Designing a minibinder against a Penicillium transposable element protein

The starting design is a 92-residue minibinder that lies against a mostly helical patch of its target, a protein from a Penicillium transposable element, or possibly one domain of it.

Target sequence: MKLILSHHHHTSITMPSTQLTQVPQSVLDLSGDLEELVYTKAAIGIYDRTMLAIVNPTTTPMELNLHHGSWLQAKSKVASLHRSIVADFNRLPRQMKRTFVRANRLTLSEHGFRPSADNLEITRPGSRRAIALL

Starting binder: MGFIKNMSDDEIEEFASAVAKRLEANKDDPEWVEIITNVFGDLVLDLDSKEKQVKLVRLFMEGLDDETREEYKRKARKVYKDDKELMEVLDE

A model of the two together, with the target as the first chain:
């Protein structure tokens, strides 16, 4: 990944506030995964448009297959990030789990995550849900 | 947001016709038939409602000649095997 072409969109990911002289790695991993999820979902919007090549009479089989593969790869990455986000959340200290959910409830909900009533678990977007990209 | 995911009903009708014409134009090329069928199947499943998915598949099949339609149905049964509503459309 080239530095000039690599970017992460900053989102409304709010770091839990505690007596932090040191941020746990799991908080950094969770925040990074959420940022990557937002970026990847935005990229899927672009790849989705390349799938219109299916109706372009000049498109070759190789070109359509390439667009299709890129589109599927990005969707697969979203699914992987959903799992990583839950795993990262599960590694948070208990108080940080509650603080993170309270600070980020809207962002979590926007991306299909459901916090439990006690804010100690999150459920990743369901498999029956079409990936609600953005 | 994703363009395919958010197609209106009118866009679905136009898209179905265009893809059907593309498949018909290339029906003698097994590589093209396989790629179009697989890509179209994934695009159908990406639509944000079952009603739109059913509409797209029905309109697409209406645009195919009988031989091409039956070939498509055979392949598509593998793609939609766990989807009762889409399987019912294939049996129409």
């Amino acid at each position: 990944m080239k530095l000039i072409l690599s970017h992460h969109h900053h989102t409304s990911i709010t770091m839990p506030s505690t007596q932090l002289t040191q941020v746990p790695q799991s908080v950094l991993d969770l925040s990074g995964d959420l940022e990557e999820l937002v970026y990847t979902k935005a990229a899927i919007g672009i790849y989705d448009r390349t799938m219109l090549a299916i109706v372009n009479p000049t498109t070759t089989p190789m070109e359509l297959n390439l667009h299709h593969g890129s589109w599927l790869q990005a969707k697969s990455k979203v699914a992987s990030l959903h799992r990583s986000i839950v795993a990262d959340f599960n590694r948070l200290p208990r108080q940080m789990k509650r603080t993170f959910v309270r600070a980020n409830r809207l962002t979590l909900s926007e991306h299909g995550f459901r916090p439990s009533a006690d804010n100690l678990e999150i459920t990743r977007p369901g498999s029956r849900r079409a990936i609600a990209l953005l | 947001m994703g363009f395919i995911k958010n197609m209106s009903d009118d866009e679905i009708e136009e898209f179905a016709s265009a893809v059907a014409k593309r498949l018909e134009a290339n029906k003698d090329d097994p590589e093209w038939v396989e790629i179009i069928t697989n890509v179209f199947g994934d695009l159908v499943l990406d639509l944000d409602s079952k009603e739109k998915q059913v509409k797209l598949v029905r309109l697409f099949m209406e645009g195919l000649d009988d031989e091409t339609r039956e070939e498509y149905k055979r392949k598509a049964r593998k793609v939609y095997k766990d989807d009762k509503e889409l399987m019912e459309v294939l049996d129409e």

The binder meets the target in three places. In its N-terminal loop, the backbones of Phe3 and Ile4 hydrogen-bond to the target's Asp48. From its first helix, Phe15, Ala18 and Val19 cover a hydrophobic patch made of the target's Leu52, Ile54 and Val55, while Arg22 reaches the adjoining target loop. Its second helix, from Glu31 to Asp46, runs along the target from Pro61 past Leu64 and His68 to Trp71 and Lys75.

All the structures and changes in binding described here come from computation, not from experiment. Each variant is compared with the template, meaning the best design up to that point.

1. What does K5I do in the binder's N-terminal loop? Predicted affinity falls. Lys5 only brushes the target's Asp48 and Leu133, whereas isoleucine rests against Tyr47. But the binder shifts, and the backbones of its Phe3 and Ile4 lose their hydrogen bonds to the target's Asp48. The new hydrophobic contact apparently does not repay the rearrangement, and lysine's positive charge may also suit the neighbourhood of that aspartate. Lys5 stays.

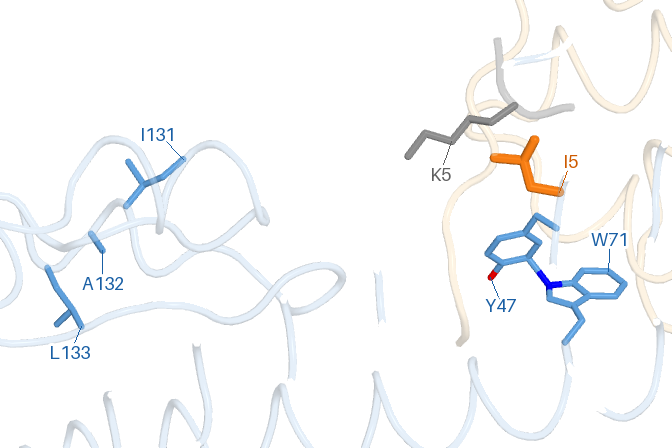
K5I near the target's Tyr47, Trp71 and Leu133, with the old side chain in gray, the new one in orange and target residues in blue. In every panel, a dashed line is a polar contact in that particular model; only those that persist from model to model count as bonds in the text.

2. How does the first helix take R22L? The modelled interaction gets much weaker. Arg22 hydrogen-bonds to the target's backbone at Ile54, Asn56 and Thr59 and leans on Pro57. Leucine cannot form such bonds and merely grazes Ile54, while the binder's Glu31 and Ile35 also lose touch with the target's Pro61. This stretch of target backbone seems to need a polar partner, and the template keeps arginine.

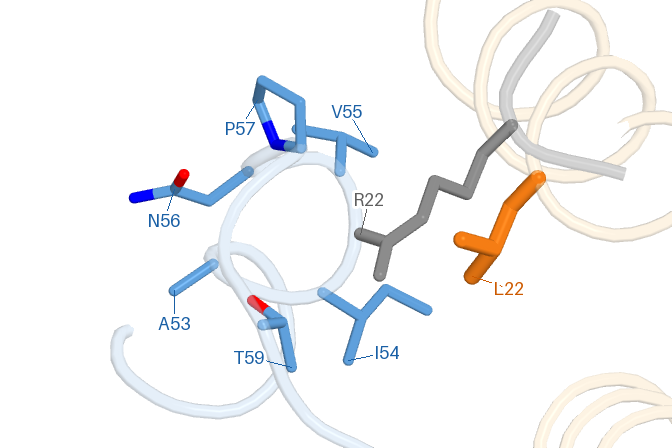
R22L beside the target's Ile54, Asn56, Pro57 and Thr59.

3. Does L43I, an exchange of isomers in the second helix, make a difference? Predicted affinity is essentially unchanged. Leu43 touches the target's Met51, Ile54 and Trp71, and isoleucine, which branches closer to the backbone, keeps only Met51. Meanwhile the binder's Ile4 picks up the target's Met51 and Trp71, which may compensate. With no clear gain, leucine remains.

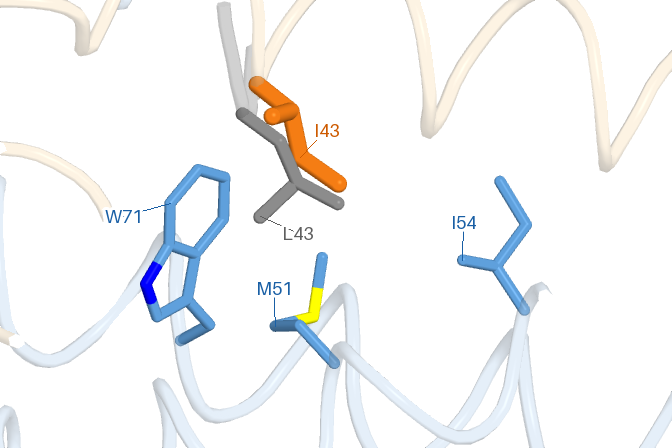
L43I with the target's Met51, Ile54 and Trp71.

4. What follows from D46G, further along that helix? Predicted affinity decreases. Asp46 sits close to the like charge of the target's Asp48, but it also lies against Trp71 and forms a salt bridge with Lys75. Glycine makes no lasting contact and is a poor helix former. The aspartate's favorable contacts probably outweigh the repulsion, and it is retained.

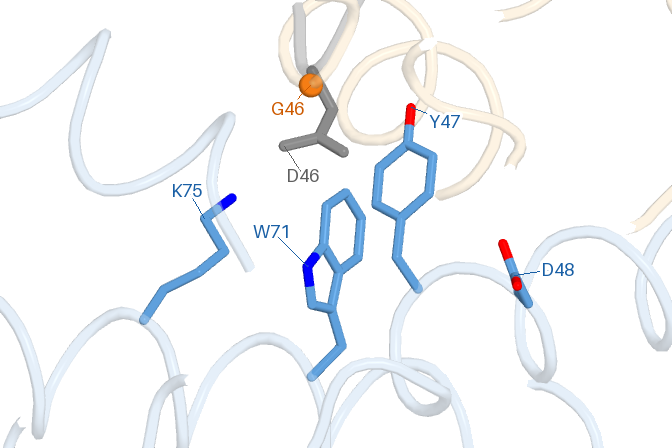
D46G near the target's Asp48, Trp71 and Lys75.

5. And D42I, which replaces another aspartate with a hydrophobic residue? The modelled interaction gets weaker. Asp42 hydrogen-bonds to the target's His68 and touches Trp71. Isoleucine keeps Trp71 and adds Met51, but gives up the hydrogen bond. The binder also settles differently, and its Phe3 and Ile4 no longer bond to the target's Asp48. A polar link to the histidine appears to be worth more than extra hydrophobic surface, so Asp42 stays.

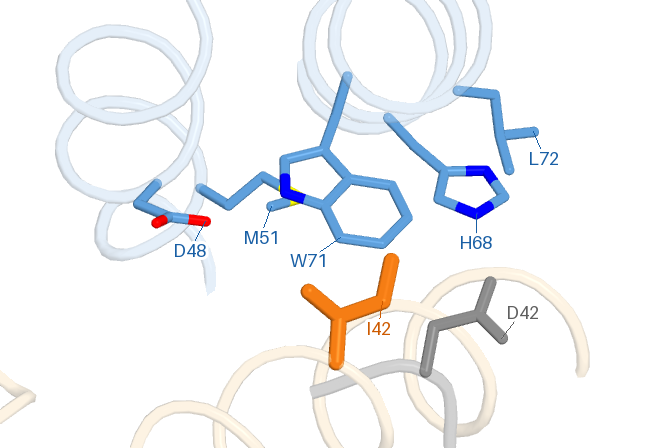
D42I among the target's Met51, His68 and Trp71.

6. What happens when I35V shortens a side chain in the second helix by one carbon? Predicted affinity holds about level. Ile35 spans the target's Pro61, Leu64 and Asn65, and valine still reaches Leu64 and Asn65. In this template, losing the proline contact seems to cost little, but the mutation offers no advantage and is not carried forward.

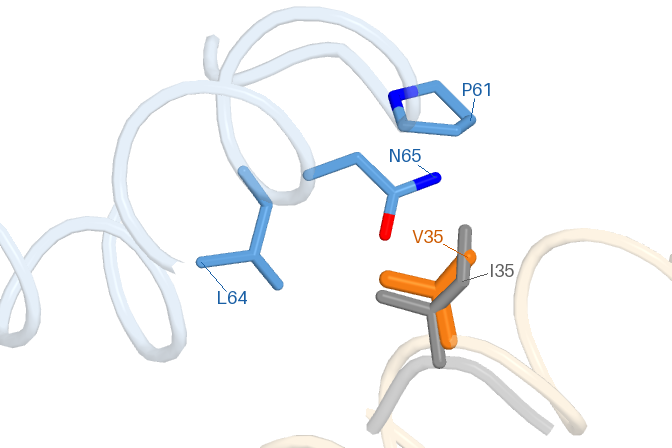
I35V facing the target's Pro61, Leu64 and Asn65.

7. How does V39Q fare, one turn along the helix? Here predicted affinity falls. Val39 nestles among the target's Ile54, Leu64 and His68. Glutamine keeps Leu64 and His68 and adds hydrogen bonds to Asn65 and the backbone of Leu64, but loses Ile54. A longer, polar side chain must shed water to enter this largely hydrophobic site, and the new bonds may not cover that cost. Valine is kept.

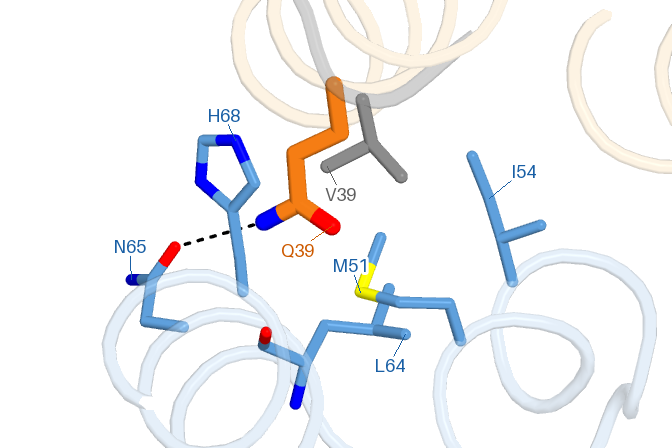
V39Q with the target's Ile54, Leu64, Asn65 and His68.

8. Back at the N-terminus, what comes of G2A? The modelled interaction is about as strong as before. Gly2 skims the target's Gly45 and Asp48, and alanine just skims Arg49 instead. The binder's Met1 gains the target's Leu52, while its Phe3 and Ile4 lose their backbone bonds to Asp48. The loop can evidently rearrange at little predicted cost, so the loss of those bonds need not explain a result by itself. The template is unchanged.

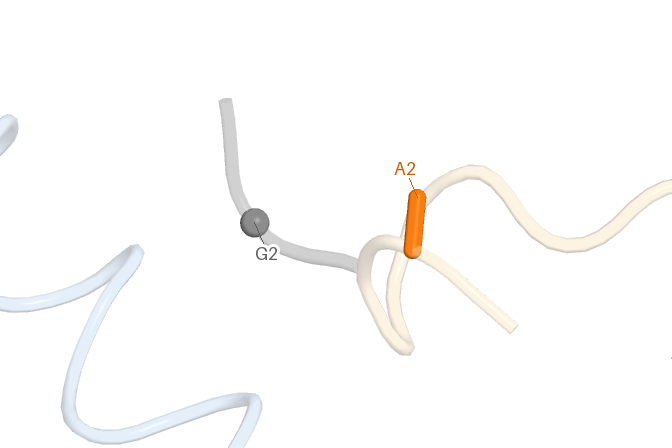
G2A, with the old binder laid onto the new pose and no target residue close enough to be drawn.

9. What about G2Q at the same position? Predicted affinity rises. Where glycine hardly meets the target, glutamine lies against its Ile44 and Asp48, and the binder's other contacts hold. The likely reason is reach: this side chain is long enough to cover surface that glycine and alanine leave unused, and polar enough to sit beside a charged residue. The G2Q variant becomes the template.

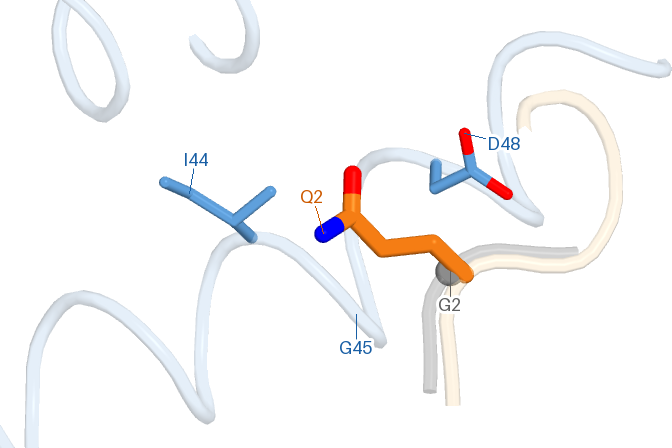
G2Q next to the target's Ile44, Gly45 and Asp48.

10. With Gln2 in place, what is the effect of I36M in the second helix? The modelled interaction weakens. Ile36 makes only glancing contact with the target's Ile54, and methionine does little more with Ile54 and Leu64. Further off, the binder's Gln2 loses the target's Ile44 and its Phe3 loses the bond to Asp48. The local contacts do not explain the result, though methionine may alter the binder's own packing. Ile36 remains.

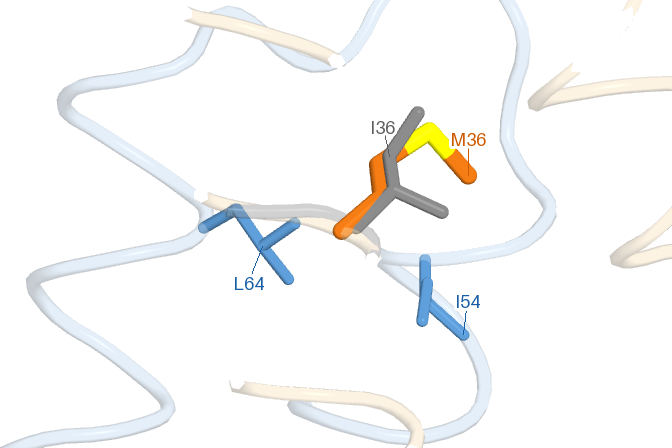
I36M near the target's Ile54 and Leu64.

11. How does position 39 respond to V39R? Predicted affinity decreases sharply. Arginine touches the same target residues as valine, Ile54, Leu64 and His68, but the binder shifts, and its Gln2 and Phe3 lose contacts with the target's Ile44, Asp48 and Leu52. A long, charged side chain is probably hard to accommodate in a site that valine already fills. The mutation is dropped.

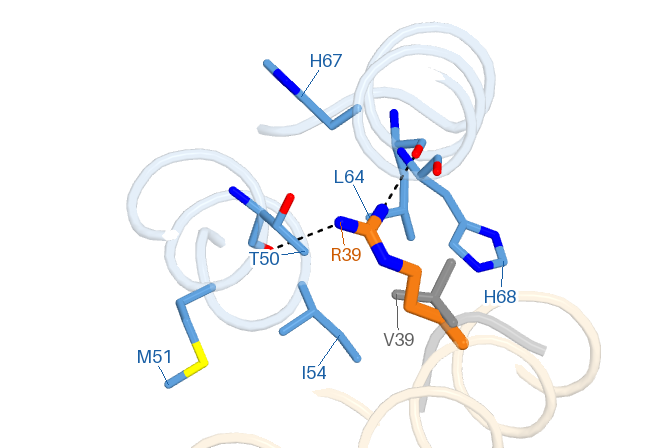
V39R among the target's Met51, Ile54, Leu64 and His68.

12. Next door, what does F40L do? It lowers predicted affinity. Phenylalanine and leucine alike have only a faint contact with the target's Ile54, so direct contacts offer no explanation. The binder's loop does change, with Gln2 leaving the target's Ile44 and Phe3 leaving Leu52. The aromatic ring may support the binder's fold from within, and the template keeps it.

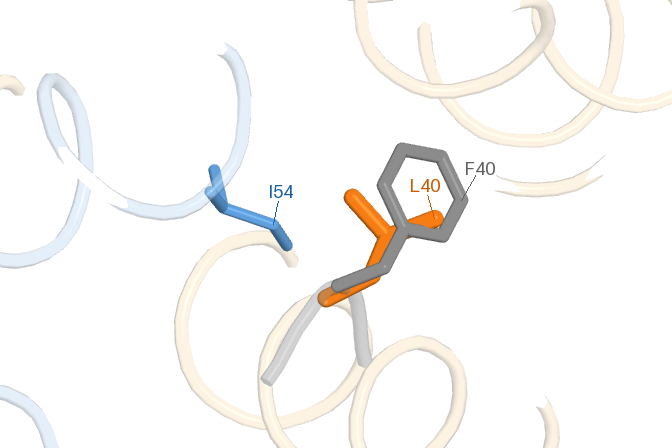
F40L beside the target's Ile54.

13. What is the result of F3V in the N-terminal loop? The modelled interaction gets weaker. Phe3 rests on the target's Leu52 and bonds to Asp48 through its backbone, while valine is only loosely in touch with Asp48 and Met51. Its neighbours in the binder slip too, Gln2 from the target's Ile44 and Ile4 from Asp48. The large ring plausibly helps hold the loop down, and Phe3 is retained.

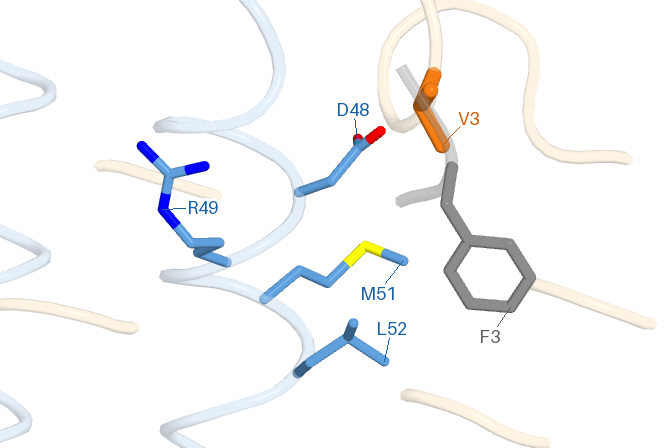
F3V with the target's Asp48, Met51 and Leu52.

14. Where does V39F, an aromatic mutation in the second helix, take the design? Predicted affinity falls steeply. Phenylalanine keeps all of valine's partners on the target and adds Met51, although the binder's Leu43 loses the target's Trp71. More contact is clearly no guarantee of a better fit. Glutamine, arginine and phenylalanine differ in chemistry but are all larger than valine, which suggests that room is the main constraint. Val39 stays.

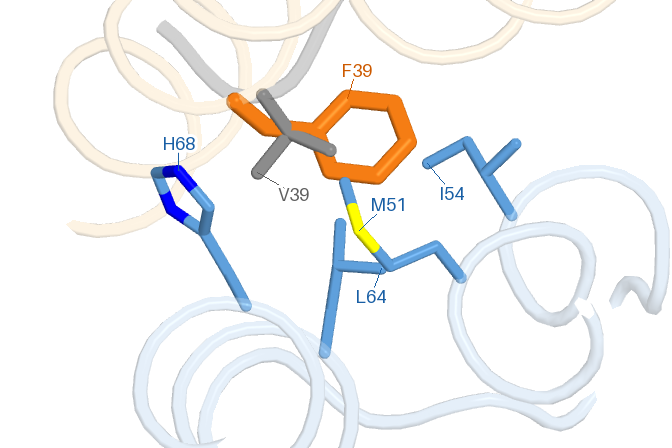
V39F against the target's Met51, Ile54, Leu64 and His68.

15. What does I35V do now that the template carries Gln2? This time predicted affinity decreases. As before, valine keeps the target's Leu64 and Asn65 and loses Pro61. Now, however, the binder's Phe3 and Ile4 also lose their bonds to the target's Asp48, and Phe3 comes off Leu52. The local contacts cannot account for the difference, but a mutation's effect can depend on its background. Isoleucine is kept.

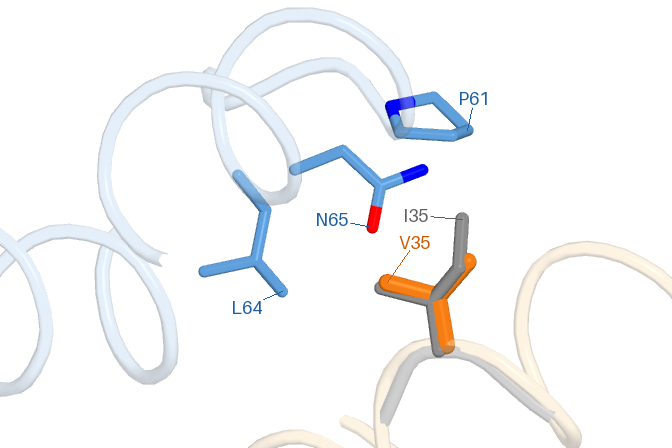
I35V in the Gln2 template, with the target's Pro61, Leu64 and Asn65.

16. Returning to the first helix, how does R22N fare? The modelled interaction gets stronger. Asparagine gives up arginine's contacts with the target's Asn56, Pro57 and Thr59 but preserves the hydrogen bond to the backbone of Ile54. The binder's Ile36 also settles against that target isoleucine. Set beside the leucine variant, this suggests that the bond to Ile54 is what matters, and that a short amide supplies it with less flexibility to lose. R22N joins G2Q in the template.

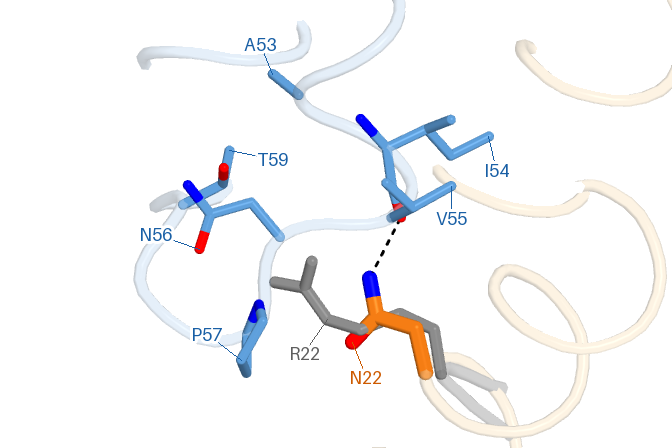
R22N beside the target's Ile54, Asn56, Pro57 and Thr59.

17. What happens with F15V, earlier in the same helix? There is a large fall in predicted affinity. Phe15 stretches across the target's Leu52, Ile54 and Val55, whereas valine reaches only Val55. The binder moves, and its Gln2 loses the target's Ile44 and Asp48. The ring appears to be an anchor that a small hydrophobic side chain cannot replace, so it stays.

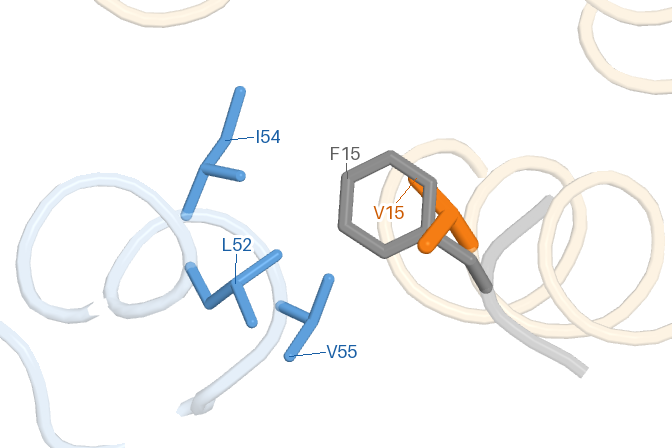
F15V over the target's Leu52, Ile54 and Val55.

18. And D42W in the second helix? Predicted affinity decreases greatly, and the variant cannot be placed on the target with confidence, so its contacts are unknown. Aspartate hydrogen-bonds to the target's His68 and lies against Trp71. Tryptophan may be too bulky for that spot and, like isoleucine, lacks the carboxylate that pairs with the histidine. The template keeps Asp42.

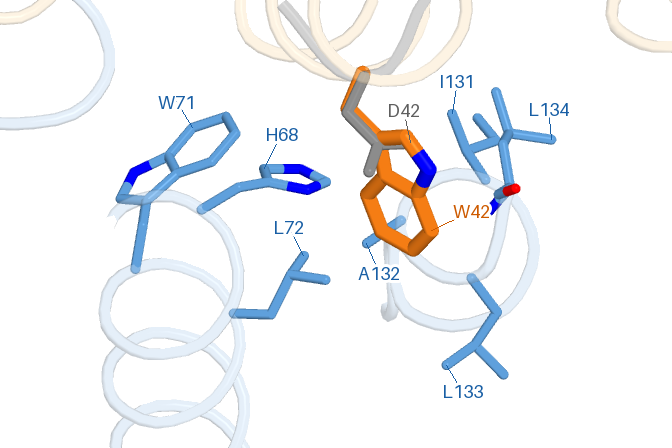
D42W near the target's His68, Trp71 and Leu72.

19. What does V19E do in the first helix? The modelled interaction becomes far weaker, and no reliable binding arrangement emerges. Val19 sits against the target's Ile54. In the same place, glutamate would bring a negative charge onto a hydrophobic patch with no obvious partner, which is a likely cause, though an uncertain structure cannot confirm it. Valine remains.

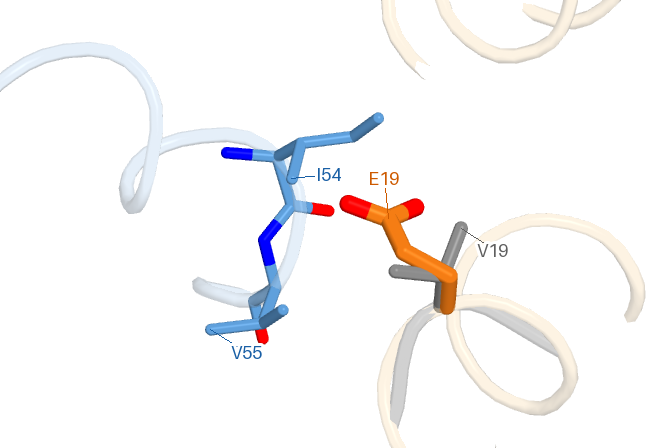
V19E, with the variant laid onto the earlier design's pose, near the target's Ile54 and Val55.

The best design overall is G2Q+R22N. Its predicted affinity is higher than that of the starting design, and its interface is modelled with confidence.

Final binder: MQFIKNMSDDEIEEFASAVAKNLEANKDDPEWVEIITNVFGDLVLDLDSKEKQVKLVRLFMEGLDDETREEYKRKARKVYKDDKELMEVLDE

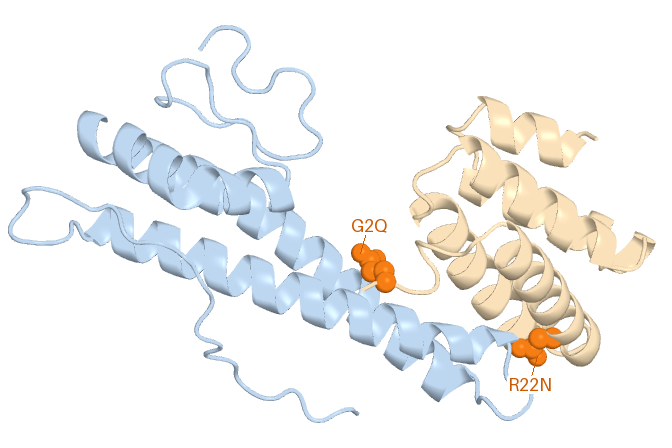
The whole final complex, with the target in pale blue, the binder in pale orange and the side chains that differ from the start as orange spheres.

What, then, does this target want from a binder? The predictions favor close hydrophobic cover of its Met51, Leu52, Ile54, Val55 and Leu64. On the binder, that means a large ring at position 15, compact valines at 19 and 39, and leucine or isoleucine at 43. Ile35 is the safer choice facing the target's Pro61, a contact shared by the binder's Trp32, which is never varied here. The binder's Ile36 and Phe40 are best left alone, however modest their direct contacts.

Around this core, the predictions favor well-placed polar groups on the binder: a short hydrogen-bonding side chain at 22 for the backbone of the target's Ile54, Asp42 for its His68, and Asp46 for its Lys75. In the binder's loop, they favor Gln2 reaching the target's Ile44 and Phe3 resting on its Leu52, with the backbone from Phe3 to Lys5 bonded to its Asp48.

They argue against enlarging the binder's position 39, putting a negative charge at 19, shrinking the rings at 3, 15 or 40, stripping the side chain from 46, and trading the polar residues at 5, 22 or 42 for hydrophobic ones.